# Interface variants of a minibinder against an AMP-binding enzyme

The target is an AMP-binding enzyme from Pseudomonadota, possibly a single domain of it.

Target sequence: RVYRSGDLTRGRPDGVVDYLGRVDHQVKIRGFRIELGEIEARLREQDSVGETVVVAQESPTGKQLVAYVVPADANLADQAEFRDSLRRALKTRLPDYMVPTHFMFLAQMPLT

Starting binder sequence: QIVEREFRDDAPYYPERIFYFLRDAGASEEMAEDATFLIQFLFENAKEKKPALLRFDAEKDTAIIEFDGLTWTLQ

Predicted complex (target, then binder):
């Protein structure tokens, strides 16, 4: 798929000086305080991951953690196996409540 | 066999509308959830309010999302 990005402003809060990304990256999910940046850092440790953003998104059962991942190899053939390998890697480093419930694999980020 | 619908972020209950549109069209629950999350992500990161065009092929359980001149495919 062809991804066409305009000149994008990456998730920078208005009025907050942060040239590296989000300033307030903590969310509360079912009583746990979660640093989204820690999840992103653990994902970036994988050579197979090019870019990633982790967000909390609302669902009927509450907030869910969703990982958006641009793979380092643009021709990734098996997304299910890639997801399972990332989930396994995260479980080695993170408590279960920090492991994303959804993984979205993108050719590129919409705002980069 | 292919259905399509335009969604906008200023419509009330738009995430539920995306989800049930896909479920009614025969999408798996996982497909409907993923497409809904992706469209929300696109809307929330857009600089301007723009519609998303969602096409779904029930035989292939495949969603195609067009947004801001770009296309994403979920399978």

All structures and binding effects below come from computational models, and none has been measured.

## The second helix and the binder's strands

The first variant carries F41N/L70K. In the starting binder, F41 on the second helix lies against target Y68, M109 and P110, while L70 on the fourth strand has no lasting contact with the target. Predicted binding is diminished by the pair, and the starting design remains the incumbent. The binder adopts a different pose, in which N41 hydrogen-bonds to target Q57 and the backbone of target L20, and K70 meets target Y19. These contacts may be a poor exchange for a buried aromatic ring, although the two changes are not separated.

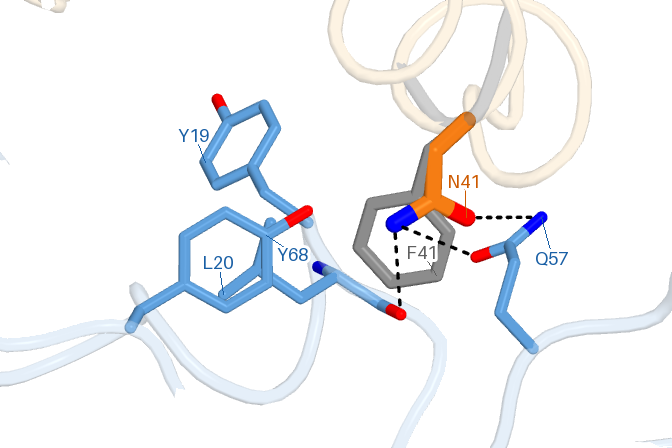
Binder change F41N, with the old binder laid onto the new pose, showing the old side chain in gray, the new one in orange, and target Y19, L20, Q57 and Y68 in blue. Throughout, dashed lines are the polar contacts of just the one model drawn; a bond that most other predictions lack is treated as absent in the text.

The next variant is D34M/I64Y/T71R. Binder D34, on the second helix, hydrogen-bonds to target H102 and rests on target M104, whereas I64 and T71, on the third and fourth strands, make no persistent contact. With these changes the complex is predicted to form more readily, and the variant becomes the incumbent. M34 gives up the hydrogen bond but stays against target M104, and binder E33 gains a hydrogen bond to target Q64. Neither Y64 nor R71 engages the target. A flexible, nonpolar side chain plausibly suits the target methionine better than a carboxylate does, but this comparison alone cannot assign the credit.

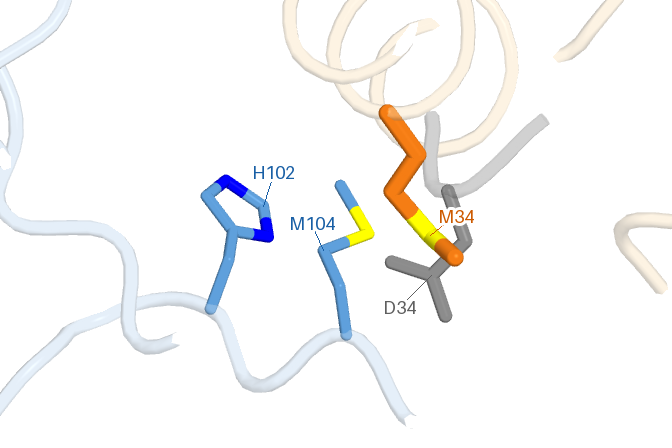
Binder change D34M beside target H102 and M104.

M34D/F41N restores the aspartate next to target M104 and removes the ring that, in the incumbent, contacts target Y19, Y68, M109 and P110. In the model this variant looks like a step backward, and it is set aside. The pose shifts, with D34 still against target M104 and N41 hydrogen-bonded to target Q57 and Y68. Binder E30 gains a salt bridge to target R83, and binder N45 reaches target L20 and G21. Meanwhile, binder F19 leaves target P60, and binder E33 loses its hydrogen bonds to target S59 and T61. The added polar contacts apparently do not make up for the lost packing and the looser hold on this loop.

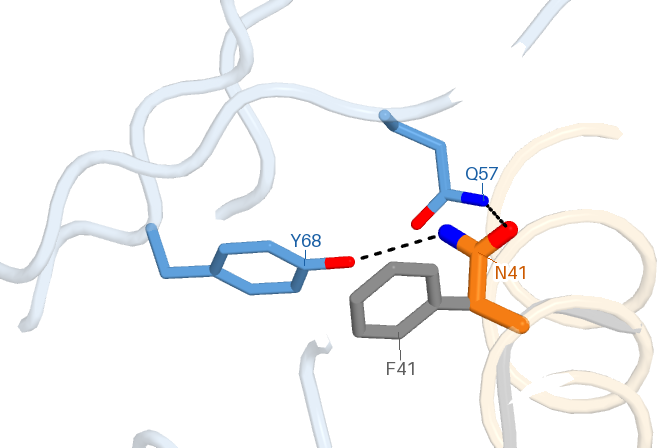
Binder change F41N near target Q57 and Y68, with the old binder superposed on the new pose.

R71T returns a fourth-strand position to its starting residue, removing an arginine that has no stable partner on the target. The variant's computed affinity is about the same as that of the incumbent, which keeps R71. Threonine also stays clear of the target, so the arginine probably contributes little to the earlier gain.

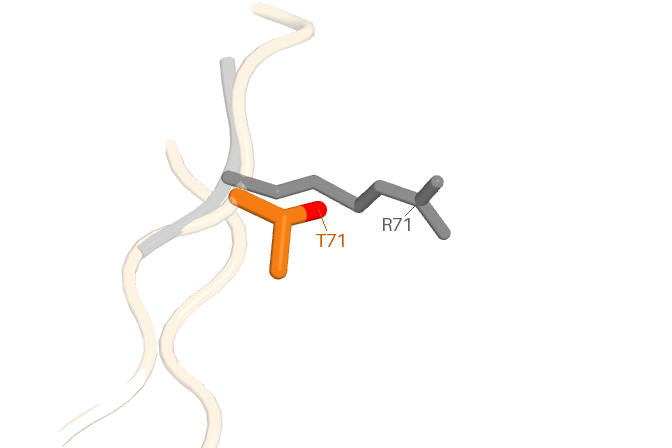
Binder change R71T, with no target residue near enough to be drawn.

Y64I makes the corresponding reversion on the third strand, where the binder's tyrosine likewise lies outside the interface. Modelling suggests essentially unchanged binding, and Y64 is retained. The isoleucine finds no steady partner, and a new contact between binder K47 and target T112 brings no evident benefit. Since either strand change can be undone without apparent cost, D34M is the likeliest source of the triple variant's advantage.

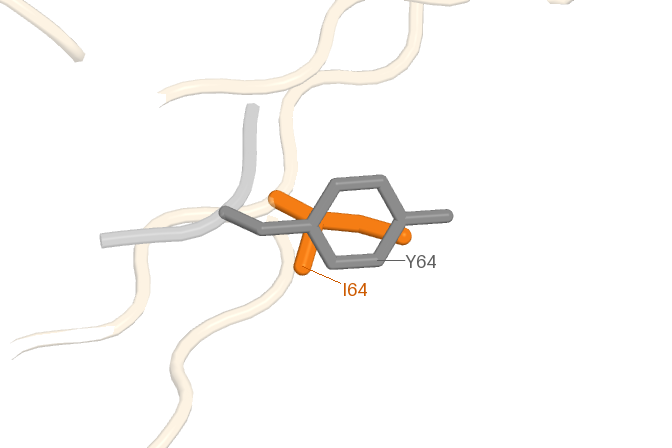
Binder change Y64I, with no target residue within drawing range.

## Aromatic residues facing the target's strands and loops

M34W/F37T/L70T alters the middle of the interface. Binder M34 contacts target M104, and L70 only grazes target Q108. Binder F37 nestles among target Q57, E58, S59, Q64, V66, H102 and M104, while its backbone hydrogen-bonds to target Q57 and Y68. What these changes produce is far weaker predicted binding, and the incumbent stands. No reliable pose emerges, so new contacts cannot be described. Threonine may leave much of the ring's space empty, and tryptophan may crowd its neighbors, but neither effect is isolated.

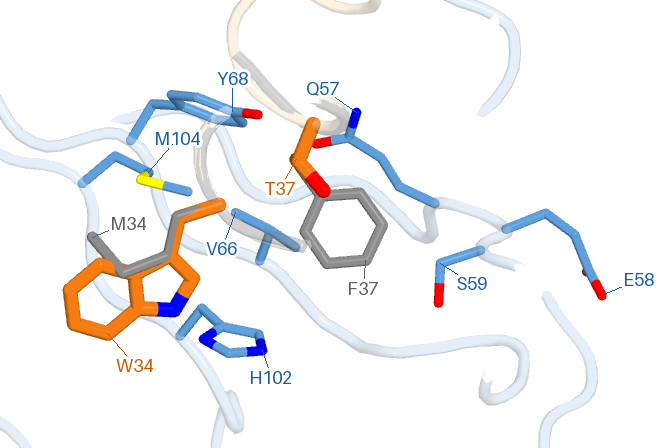
Binder changes F37T and M34W, with the variant laid onto the earlier design's pose, among target Q57, E58, S59, V66, Y68, H102 and M104.

Here Y20M is examined, on the binder's first helix, where the tyrosine just brushes target P60. Modelled binding is reduced by the change, so Y20 stays. The methionine has no consistent contact with the target. An aromatic ring might help by facing the proline or by supporting the binder's fold, but so faint a contact does not explain the loss well.

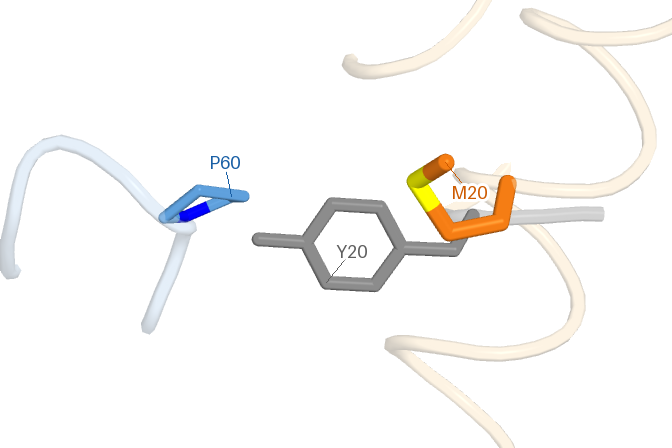
Binder change Y20M next to target P60.

F41N is next made alone, removing the ring that sits against target Y19, Y68, M109 and P110. If the binder undergoes this change, its complex is expected to form far less readily, and F41 is kept. The model cannot place the variant with confidence. A small polar amide is presumably unable to cover this largely hydrophobic patch. The earlier F41N variants, both carrying D34, lose less ground and settle into altered poses, a difference that the contacts do not account for.

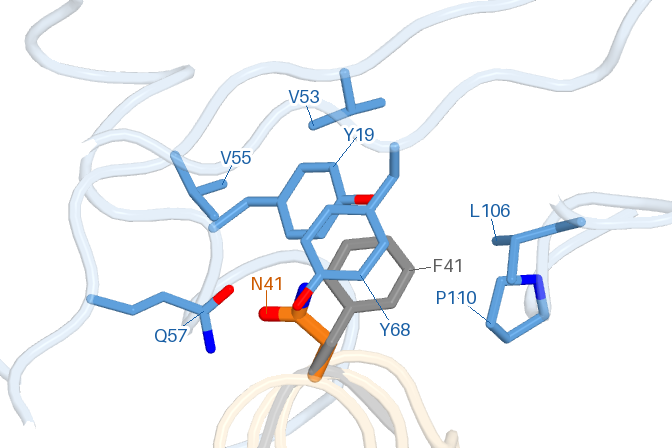
Binder change F41N, with the variant placed on the earlier design's pose, among target Y19, V53, V55, Q57, Y68, L106 and P110.

E29D/F41Q shortens a second-helix glutamate that touches target T61 and puts a longer amide in place of the same ring. By prediction, the variant looks like a large step backward, and neither change is kept. Again no dependable pose is found. The result agrees with a need for an aromatic surface at binder position 41, though E29D may share the blame.

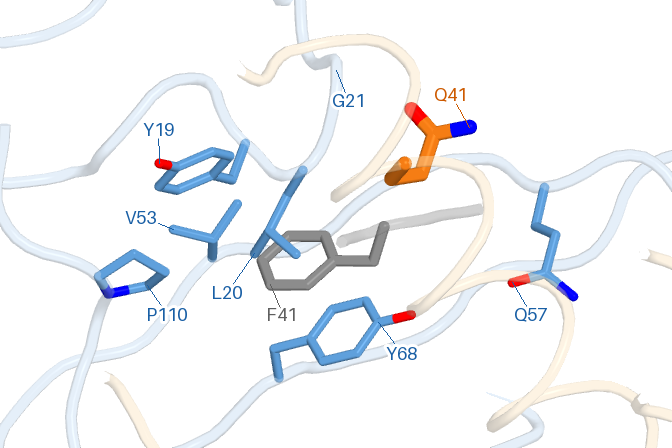
Binder change F41Q with target Y19, L20, G21, V53, Q57, Y68 and P110.

F19Y/M34D/F37I changes the first-helix residue that lies on target P60, the methionine beside target M104, and the central ring that spans the target surface from Q57 to M104. The variant's modelled affinity is lower than the incumbent's, and it is not carried forward. Binder Y19 still meets target P60, and D34 recovers its hydrogen bond to target H102. I37 contacts target S59, V66, H102 and M104 and keeps the backbone hydrogen bond to target Q57, but loses the one to Y68. Elsewhere, binder E33 leans on target H102, T36 reaches target P60, and Q40 bonds to the backbone of target E58, while E33 loses its bond to target Q64. Reduced coverage by isoleucine and the return of the aspartate could both contribute.

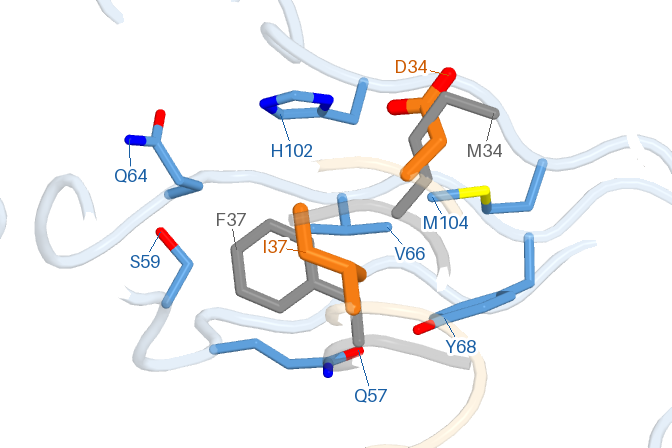
Binder changes F37I and M34D with target Q57, S59, Q64, V66, Y68, H102 and M104.

W72V replaces a bulky fourth-strand residue that rests against target L106. The calculation suggests better binding, and this variant becomes the incumbent. Valine preserves the contact with target L106, while binder M34 now reaches target H102 and binder F37 no longer touches target M104. A compact aliphatic group seems sufficient beside the leucine, and removing the indole may let the second helix seat more comfortably.

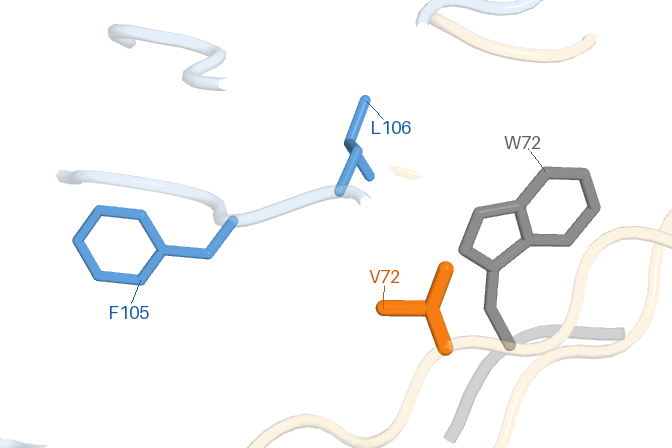
Binder change W72V beside target F105 and L106.

## The second helix between target T61 and P110

E29Q/E33Y/F41V spans the binding face of the second helix. E29 touches target T61, E33 hydrogen-bonds to target S59, T61, Q64 and H102, and F41 contacts target Y19, Y68 and P110. The predicted result is much weaker binding, which leaves the incumbent in place. The variant has no trustworthy pose. Tyrosine may be too large for the polar site around E33, and valine too small to replace the ring, but their effects cannot be told apart.

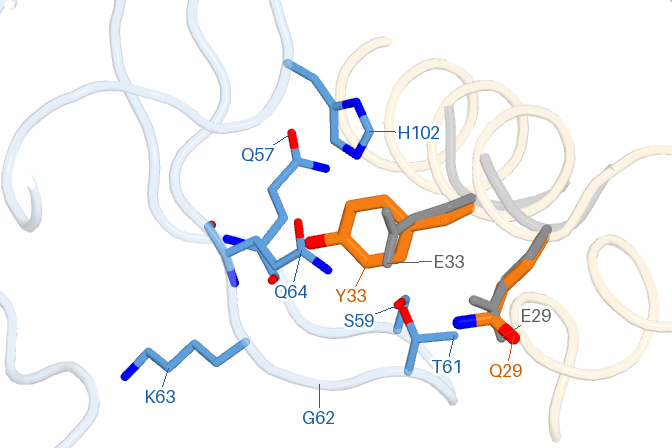
Binder changes E33Y and E29Q, with the variant overlaid on the earlier design's pose, near target Q57, S59, T61, G62, K63, Q64 and H102.

F41I on its own substitutes an aliphatic side chain for the ring facing target Y19, Y68 and P110. Computed binding is sharply diminished, and F41 is again retained. The model finds no convincing arrangement of the complex. Because isoleucine is also nonpolar, hydrophobicity alone appears insufficient, and the reach and flat shape of phenylalanine probably matter.

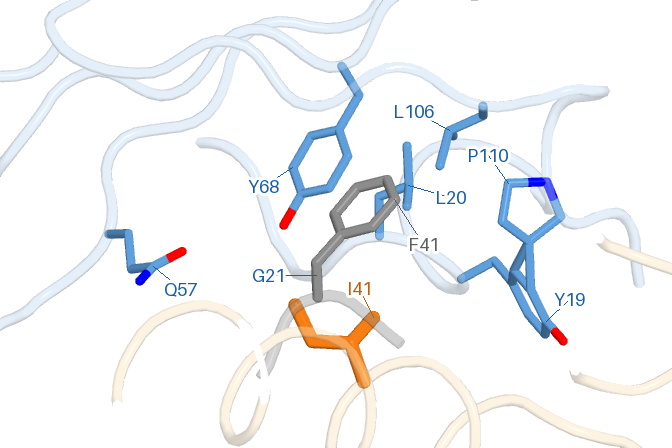
Binder change F41I with target Y19, L20, G21, Q57, Y68, L106 and P110.

E30T/F37H changes a glutamate that only skims target H102, along with the ring lying against target Q57, E58, S59, Q64, V66 and H102. With both changes the complex is expected to form more readily, and the variant takes over as incumbent. T30 remains marginal to the interface. H37 keeps the backbone hydrogen bonds to target Q57 and Y68, fits against target Q57, S59 and V66, and adds a hydrogen bond to target Q64. Binder E33 loses its bond to target S59 but gains packing against T61, and the backbone of binder Q75 bonds to target Q79. Histidine plausibly suits this partly polar site by combining a flat ring with hydrogen bonding, although a contribution from E30T cannot be excluded.

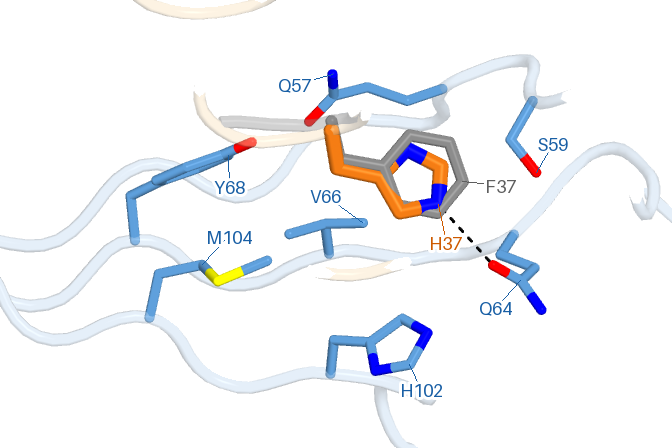
Binder change F37H among target Q57, S59, Q64, V66, Y68, H102 and M104.

E33T replaces the glutamate that hydrogen-bonds to target T61, Q64 and H102 and also lies against T61 and H102. The variant's predicted affinity is lower than that of the incumbent, so E33 stays. Threonine makes only glancing contact with target Q64 and H102. The hydrogen bonds from binder Q40 to target E58 and from binder Q75 to target Q79 also disappear. A short, branched side chain seems poorly shaped to bridge the target's loop and strands.

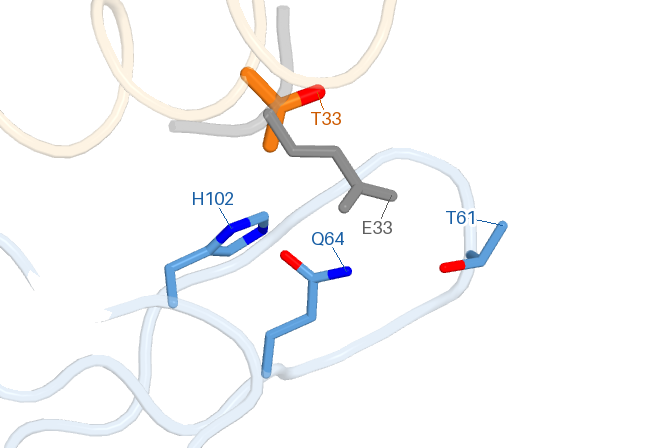
Binder change E33T facing target T61, Q64 and H102.

E33S puts a still smaller residue in place of the glutamate bonded to target T61, Q64 and H102. Modelling points to poorer binding, and the incumbent is unchanged. Serine hydrogen-bonds to the same partners but lacks the packing against target T61 and H102. Together with E33T, this suggests that the glutamate's length or charge supplies something that a small hydroxyl side chain does not.

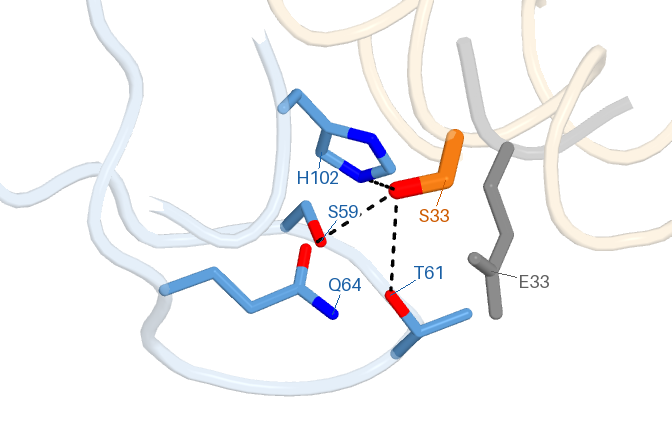
Binder change E33S facing target S59, T61, Q64 and H102.

E33H/F41N replaces both that glutamate and the ring resting on target Y68 and P110. What the pair yields in the model is far weaker binding, and it is discarded. No pose is assigned with confidence. Since F41N alone is highly damaging in an earlier background, the result says little about histidine at position 33.

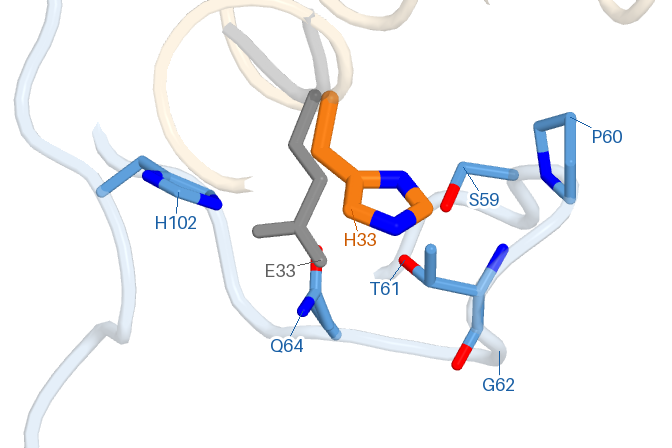
Binder change E33H, with the variant set onto the earlier design's pose, near target S59, P60, T61, G62, Q64 and H102.

Here F19Y/E33I/L74K is examined. Binder F19 lies against target P60 and T61, E33 bonds to target T61, Q64 and H102, and L74 on the fourth strand lightly touches target Q79 and M104. Predicted binding is greatly diminished, and the incumbent holds. With no reliable pose, the cause is uncertain. Isoleucine cannot make the glutamate's side-chain hydrogen bonds, which makes it a likely contributor, but the added hydroxyl and the lysine's charge may also matter.

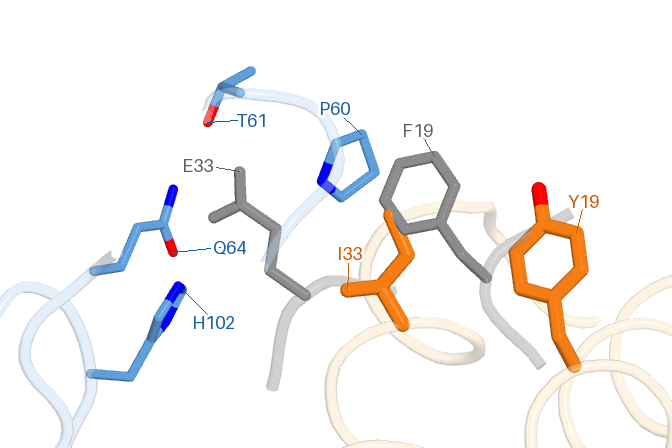
Binder changes E33I and F19Y with target P60, T61, Q64 and H102.

## The interface as a whole

The highest-ranked design carries E30T/D34M/F37H/I64Y/T71R/W72V. It is predicted to bind far better than the starting design, and its interface is modelled with confidence.

Final binder sequence: QIVEREFRDDAPYYPERIFYFLRDAGASETMAEMATHLIQFLFENAKEKKPALLRFDAEKDTAYIEFDGLRVTLQ

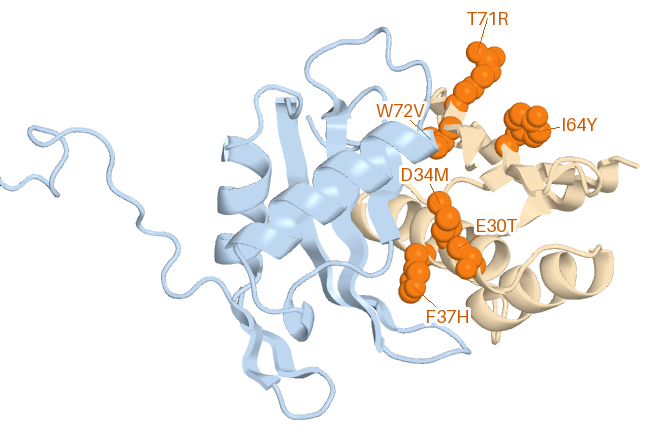
The whole final complex, with the target in pale blue, the binder in pale orange, and side chains that differ from the start as orange spheres.

The predictions favor a binder that lays its second helix across the target's strands, with positions 33, 34, 37 and 41 carrying the interface. Phenylalanine at 41, against target Y68 and P110, is the clearest preference. Position 33 favors glutamate, which both packs and hydrogen-bonds in the site formed by target T61, Q64 and H102. Position 37 appears to need a flat ring, with histidine offering a hydrogen bond to target Q64, and position 34 appears to suit a flexible nonpolar residue beside target H102 and M104. Those last two preferences rest on variants with several changes.

At the edges, binder E16, F19 and E29 cover target P60 and T61, binder L42 and N45 meet target P110 and L111, and the backbone of binder T73 and Q75 bonds to target Q79. The models prefer valine to tryptophan at position 72, beside target L106, and tyrosine to methionine at position 20, while the residues tried at binder positions 64 and 71 make little difference. They argue against amides or branched aliphatic residues at 41, against short hydroxyl side chains at 33 and, less firmly, against threonine or isoleucine in place of the ring at 37.